Mutations at the interface between a nanobody and an SCP2 domain-containing protein

The target was an SCP2 domain-containing protein from Pseudomonadota, possibly a single domain of it: MKLAFASAAWVDEARRVLEDLVSTRGEAGRKFSVCERFTTAPTDVAPSGTAAWHFRIDGKSVTVGAGEIGDADVQITADYRATLPAARLVYTREILAARATQRAAAPPPGIKGDMTKAPPYLVELHNRLALVTV

The starting binder was a nanobody: EVQLVESGGGLVQTGGSLRLSCTASGSLYIFPLIGWYRQVPGTQYELVAGIALQTDTIYEDSVKGRFTISRDNAKNTLYLQMNSLKPEDTGMYYCAGLNLLTGRWSWGQGTQVTVSS

Structure prediction before any mutation:
Amino acid sequence: MKLAFASAAWVDEARRVLEDLVSTRGEAGRKFSVCERFTTAPTDVAPSGTAAWHFRIDGKSVTVGAGEIGDADVQITADYRATLPAARLVYTREILAARATQRAAAPPPGIKGDMTKAPPYLVELHNRLALVTV
Amino acid sequence: EVQLVESGGGLVQTGGSLRLSCTASGSLYIFPLIGWYRQVPGTQYELVAGIALQTDTIYEDSVKGRFTISRDNAKNTLYLQMNSLKPEDTGMYYCAGLNLLTGRWSWGQGTQVTVSS
Repeated sequence: MKLAFASAAWVDEARRVLEDLVSTRGEAGRKFSVCERFTTAPTDVAPSGTAAWHFRIDGKSVTVGAGEIGDADVQITADYRATLPAARLVYTREILAARATQRAAAPPPGIKGDMTKAPPYLVELHNRLALVTV
Repeated sequence: EVQLVESGGGLVQTGGSLRLSCTASGSLYIFPLIGWYRQVPGTQYELVAGIALQTDTIYEDSVKGRFTISRDNAKNTLYLQMNSLKPEDTGMYYCAGLNLLTGRWSWGQGTQVTVSS
């Protein structure tokens, strides 16, 4: 089953994945939160034209929701369509080795905030979602 | 943007050793691939040694058995131990990582390694 990137159904799946990851791999005392905004989203994903979602990790607990939050540790703003190739890409050893010599081509998305508390399972979150993202 | 800062380069005799360090301004966990690259002038950067998915090491054939990559996640630091250095190892060495959150590469400014005969 494939889910439109950052749609309500996609955010529900992200919640399920995150709840699993934090329950099995969460570390007491680790707090980390991210808010992502994707501009120029299709209207069937986000009627306003901006799709947003967020998560807040607190040890072995997480809250996940649609929409923006103002106080996340990391705030990301990126173009929806420019993000889709990365959102669909499962990071494997072979793909990462093939990407080793790529040069920057597109404008970087806006990233602000404190990434020092990012947990070790973020790549796994990404990969599990990438498998179901269209 | 996460910044990467290299240190440890220098001049060394053939057969000698150097240890390169790369300190990140954020958690190394944001990099599904991070590694050491060297530049052949006028061509593409080449991966010398990398760590994929936190634990899976990758080495260029010419450095296998001589170079060892490692990381200290608590210090957000990546290392390259370079032993049995040869003149052909001379080059500018860069720390670079693919940032999970942007899908783009972060690169340091590089550190020069020069191996004399």

The site included a hydrophobic patch around target F32, V34, I76, I111 and M115, a helix bearing L122 to N127, and a stretch from Y91 to P109. Numbering is sequential along each chain and follows no antibody scheme. All structures and binding effects were computed, not measured.

Step 1 combined S27Y in the binder's CDR1 loop with L101F in CDR3. S27 had hydrogen-bonded to the backbone of target M115 and A118, and L101 had touched target I76 and M115. The variant was predicted to bind worse and was dropped. F101 additionally reached target F32, V34, I111 and L122, but Y27 lost the hydrogen bonds, which may have outweighed the added packing.

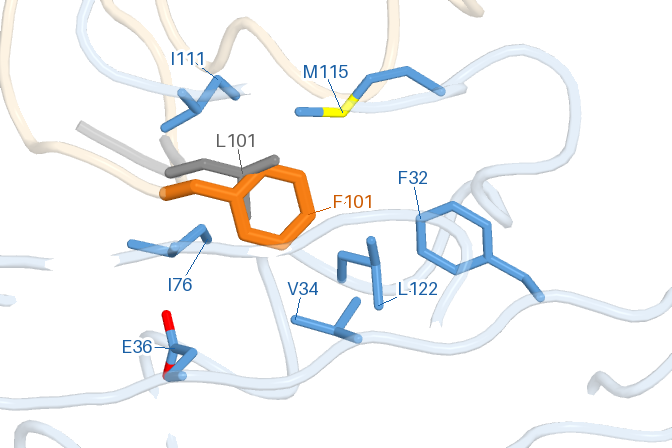
L101F near target F32, V34, I76 and M115, with the old side chain gray, the new one orange and target residues blue. Here and below, any dashes link polar atoms that lie close in one sampled model; the text counts only contacts that most of the models share.

Step 2 paired L101F with L100F, replacing a leucine that lay against target L122, V123 and H126. Recognition was expected to remain about the same, so the parent sequence stayed. F100 added target Y91 and F101 again spread across the hydrophobic patch, so broader contact alone did not ensure a gain.

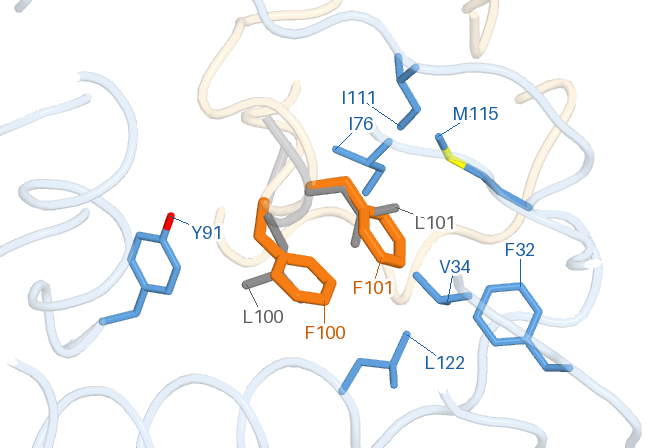
L100F and L101F near target F32, I76, Y91 and L122.

Step 3 introduced S27W and, in CDR2, L53R. S27 had bonded to the target backbone, while L53 had rested on target Y91, T92 and L96. The model estimated that the pair greatly diminished binding, and it was discarded. No reliable bound arrangement emerged, leaving no contacts to explain the loss.

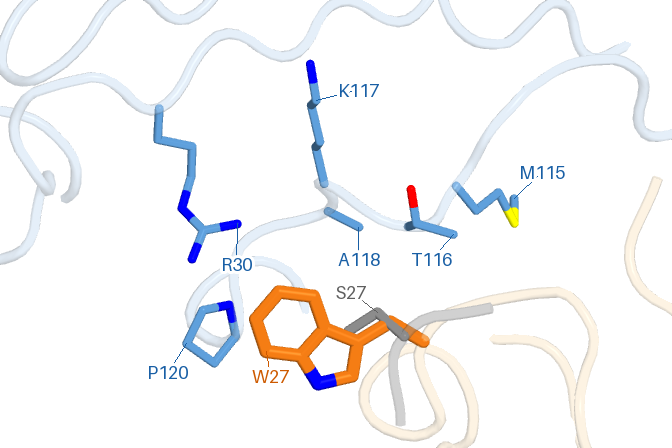
S27W near target M115, T116, K117 and A118.

Step 4 made L101F, T102Q and G103S. L101 had met target I76 and M115, T102 had met target P109 and I111, and G103 had grazed target Y91. The changes seemed to help predicted binding and entered the parent sequence. F101 added target F32, V34 and L122, Q102 kept only target I111, and S103 made glancing contacts. Fuller occupation of the hydrophobic patch was a plausible cause, although no mutation was isolated.

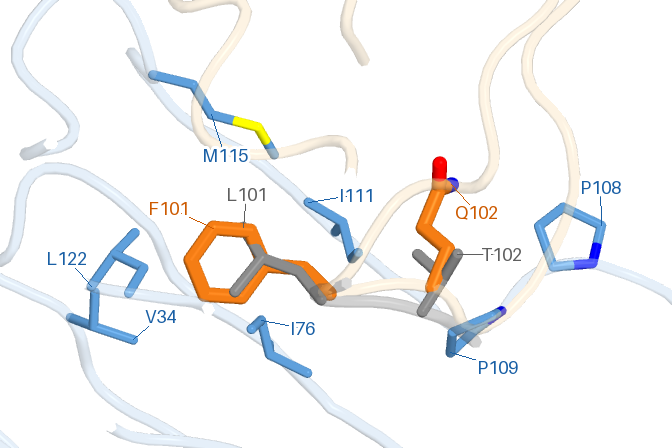
L101F and T102Q near target V34, I76, P109 and I111.

Step 5 made L53N and T57K in CDR2. L53 had lain against target Y91, T92 and L96, and T57 had brushed target R93. The variant was modelled as superior to the parent sequence and replaced it. N53 hydrogen-bonded to target N127 and the backbone of target Y91, while K57 bonded through its own backbone to target R93. The binder shifted, giving up the S27 hydrogen bonds as L33 reached target Y91 and I95 and framework Y37 bonded to the backbone of target L96. This new seating probably contributed to the gain.

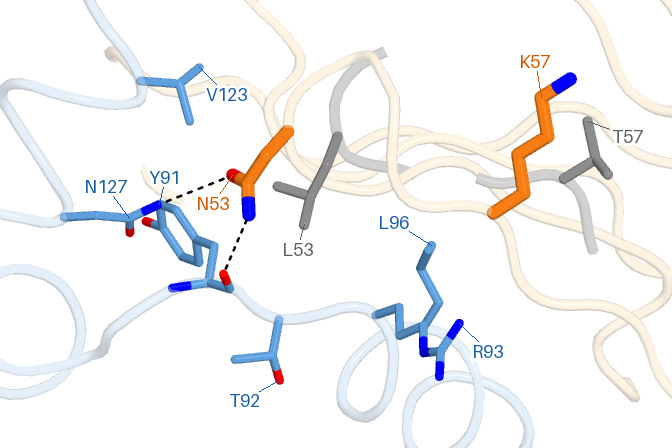
L53N and T57K near target Y91, R93, L96 and N127.

Step 6 combined G26F, Q54F and L100Y. G26 had skimmed target T116, Q54 had bonded to the backbone of target P120, and L100 had touched target L122 and H126. This variant was predicted to bind far worse and was dropped. All three rings found contacts, and Y100 bonded to the backbone of target L122, but the bonds from Q54 to target P120 and from N53 to target N127 disappeared. The added bulk may have disturbed the polar fit of CDR2.

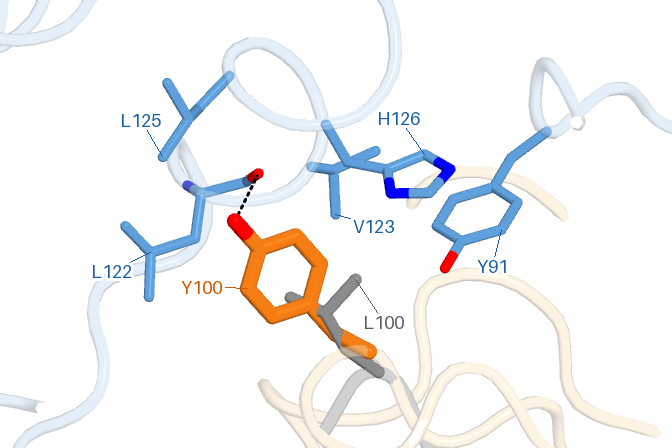
L100Y near target Y91, L122, V123 and H126.

Step 7 made L100I and the reversion Q102T. L100 had contacted target L122 and H126, and Q102 by then lay against target P109 and I111. Recognition was expected to improve, and both mutations were carried forward. I100 added target V123, T102 kept the same partners, and N53 lost its bond to target N127. The β-branched side chains perhaps fitted these surfaces more closely, though their effects could not be separated.

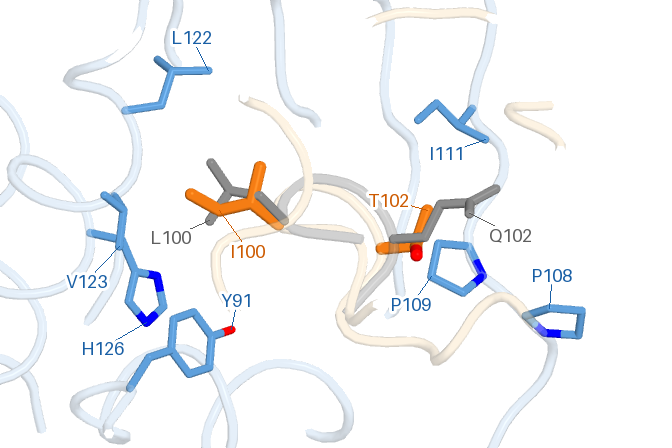
L100I and Q102T near target P109, I111, L122 and V123.

Step 8 introduced S27F, S103T and R104K. S27 had touched target T116, and S103 had grazed target A86 and Y91. R104 had bonded to the backbone of target A106 while lying along P108 and P109. The model estimated a large loss of binding, and the parent sequence stayed. F27 added target K117 and T103 settled on target A86, but K104 retained only target P108. Lysine may have lacked the reach and hydrogen-bonding geometry of arginine.

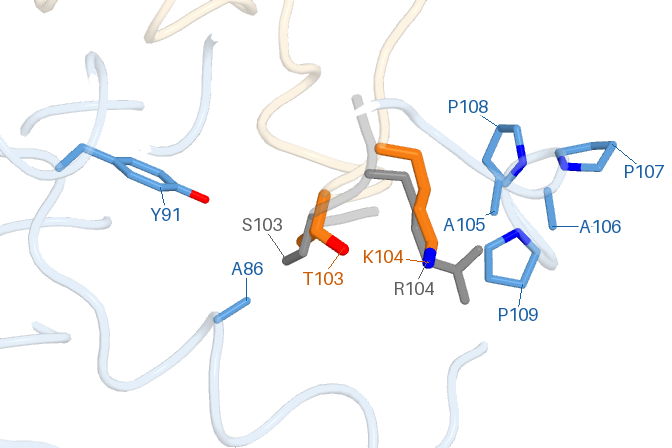
R104K and S103T near target A86, A106, P108 and P109.

Step 9 made Q54E, I100L and F101W. Q54 had bonded to the backbone of target P120, I100 had met target L122, V123 and H126, and F101 had occupied the hydrophobic patch. The changes seemed to hurt predicted binding and were not kept. L100 preserved the helix contacts, W101 lost target F32 and I111, and E54 lost the hydrogen bond, probably because charged glutamate cannot donate one to a backbone carbonyl.

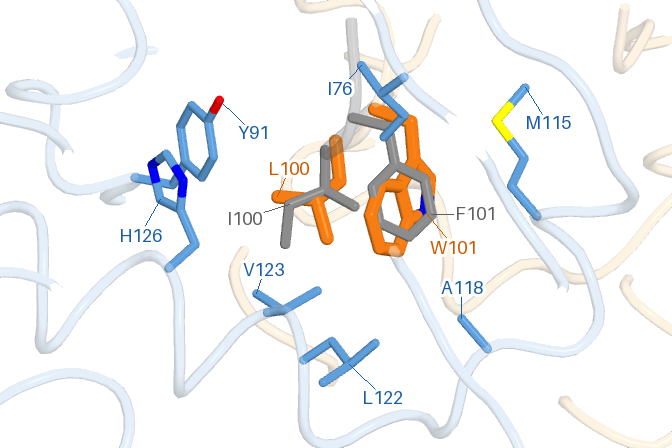
F101W and I100L near target I76, M115, L122 and H126.

Step 10 paired Y29W with N53M. Y29 had covered target A118, P119 and P120, while N53 had bonded to target Y91 and touched V123. The variant was modelled as far inferior to the parent sequence and was dropped. W29 lost target A118, and M53 packed broadly without a hydrogen bond. The L33 and Y37 contacts from step 5 vanished and the S27 bonds returned, suggesting a slide back to the earlier seating.

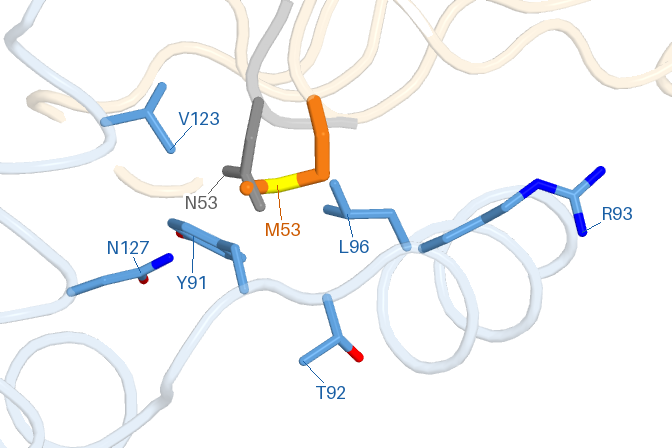
N53M near target Y91, T92, L96 and V123.

Step 11 combined S27T, I30G and L98H, whose original residues had touched target T116, M115 and Y91, respectively. The variant was predicted to bind worse and was set aside. T27 moved onto target M115 and H98 hydrogen-bonded to target Y91, but G30 made no lasting contact and F101 lost target V34. Reduced hydrophobic packing, or a more flexible CDR1, may have outweighed the new bond.

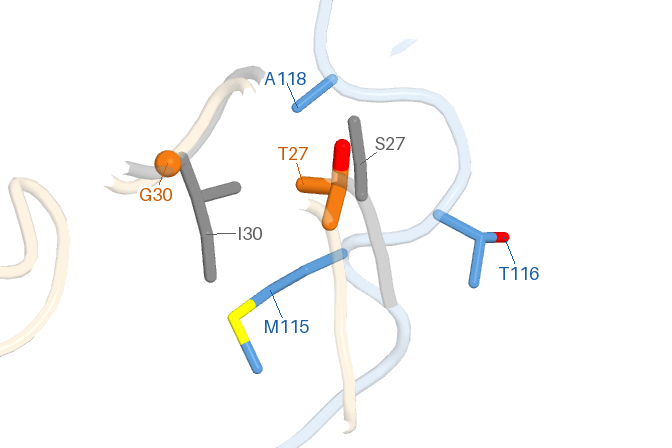
S27T and I30G near target M115, T116 and A118.

Step 12 made I51W, I100L and F101L. I51 had only brushed target L96, whereas I100 and F101 had engaged the target's helix and hydrophobic patch. Recognition was expected to deteriorate, so the parent sequence stayed. W51 remained peripheral, L100 kept only target L122, and L101 kept only target I76 and M115. Thinner CDR3 packing was the likeliest cause, consistent with steps 4 and 7.

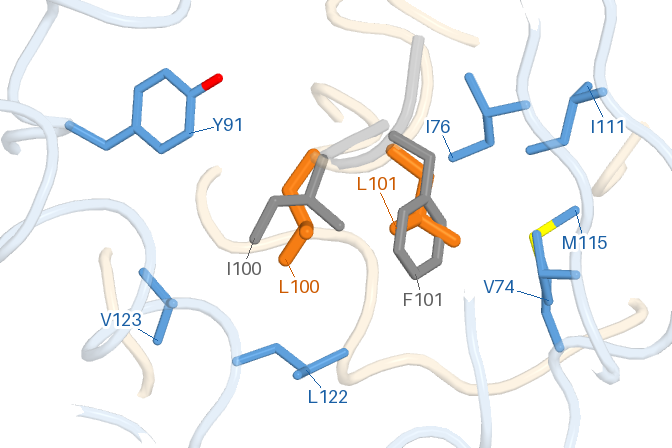
F101L and I100L near target I76, I111, M115 and L122.

Step 13 introduced N53G and N99Y. N53 had bonded to target Y91, and N99 had made no persistent contact. The model estimated sharply diminished binding, and the pair was discarded. Y99 reached target P108, I111 and M115, but G53 scarcely met the target and K57 lost its bond to target R93. The S27 bonds reappeared, again suggesting that the seating depended on position 53.

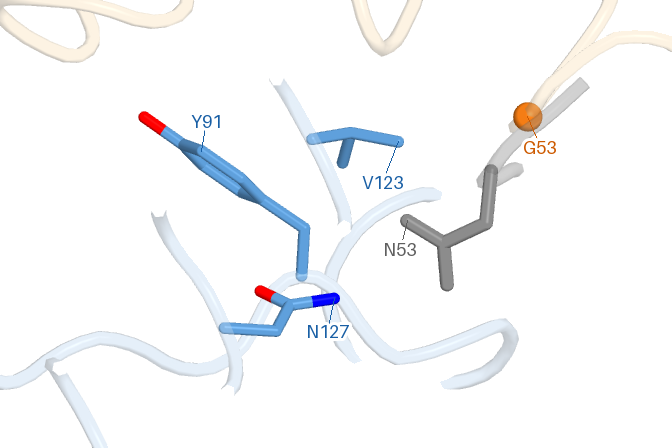
N53G near target Y91, V123 and N127.

Step 14 combined the reversion N53L with F101W, altering the residues that had held target Y91 and the hydrophobic patch. The changes seemed to hurt predicted binding greatly and were dropped. W101 exchanged target V34 for V74, while L53 resumed its original contacts without a hydrogen bond. Binder S27, L33 and Y37 responded as in step 10, pointing to the same loss of seating, though tryptophan may also have contributed.

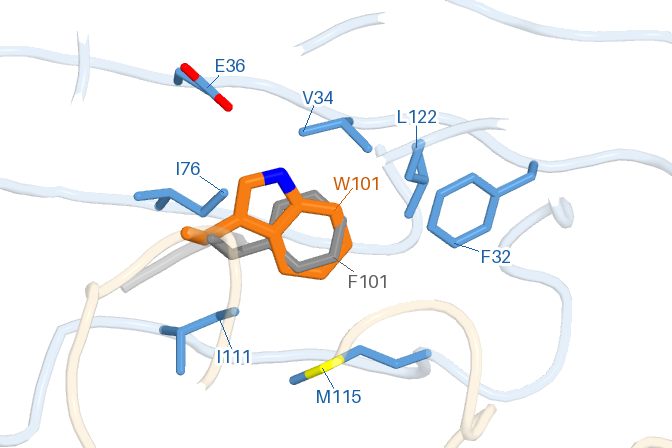
F101W near target F32, V34, I76 and I111.

Step 15 made I34S and N53Y. I34 had grazed target L96, and N53 had bonded to target Y91 and touched V123. The variant was modelled as inferior to the parent sequence and was not kept. Y53 preserved both interactions and S34 stayed marginal, while S103 gained a bond to target Y91 and I58 lost target L96. These contacts did not clearly explain the decline.

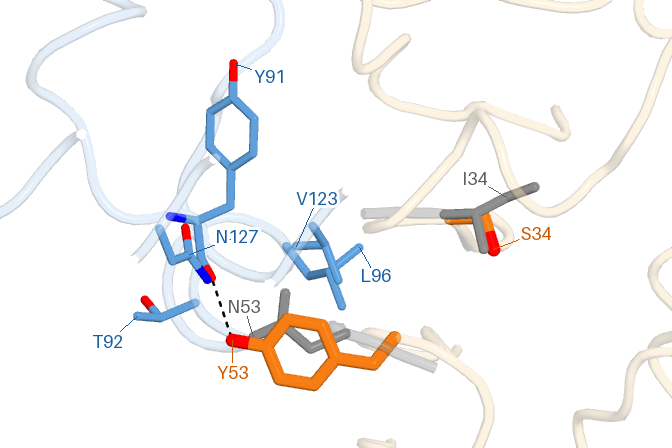
N53Y and I34S near target Y91, L96 and V123.

The best design came from step 7, carried L53N, T57K, L100I, L101F and G103S, and was predicted to bind far better than the start, with a confidently modelled interface: EVQLVESGGGLVQTGGSLRLSCTASGSLYIFPLIGWYRQVPGTQYELVAGIANQTDKIYEDSVKGRFTISRDNAKNTLYLQMNSLKPEDTGMYYCAGLNIFTSRWSWGQGTQVTVSS

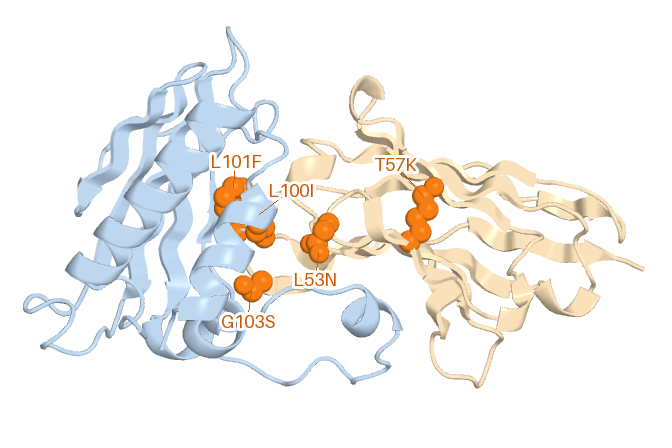
The final complex, with the target pale blue, the binder pale orange and side chains that differ from the start as orange spheres.

Overall, the predictions favored a hydrophobic CDR3 tip and a polar CDR2, although every mutation was tested alongside others. In CDR3 they favored phenylalanine at 101 in the target's hydrophobic patch, isoleucine at 100 against target L122, V123 and H126, and arginine at 104 bonding to target A106. In CDR2 they favored hydrogen-bond donors, with N53 and Q54 meeting the backbone of target Y91 and P120, while D56 formed a salt bridge and K57 a backbone bond with target R93. Binder Y29, I30, L33 and Y37 supported these contacts. The predictions disfavored variants with leucine, methionine or glycine at 53 and, less severely, tyrosine. Variants that enlarged S27, replaced Q54 or placed tryptophan at 101 also had weaker predicted binding, so extra bulk was no dependable substitute for a close fit and well-placed hydrogen bonds.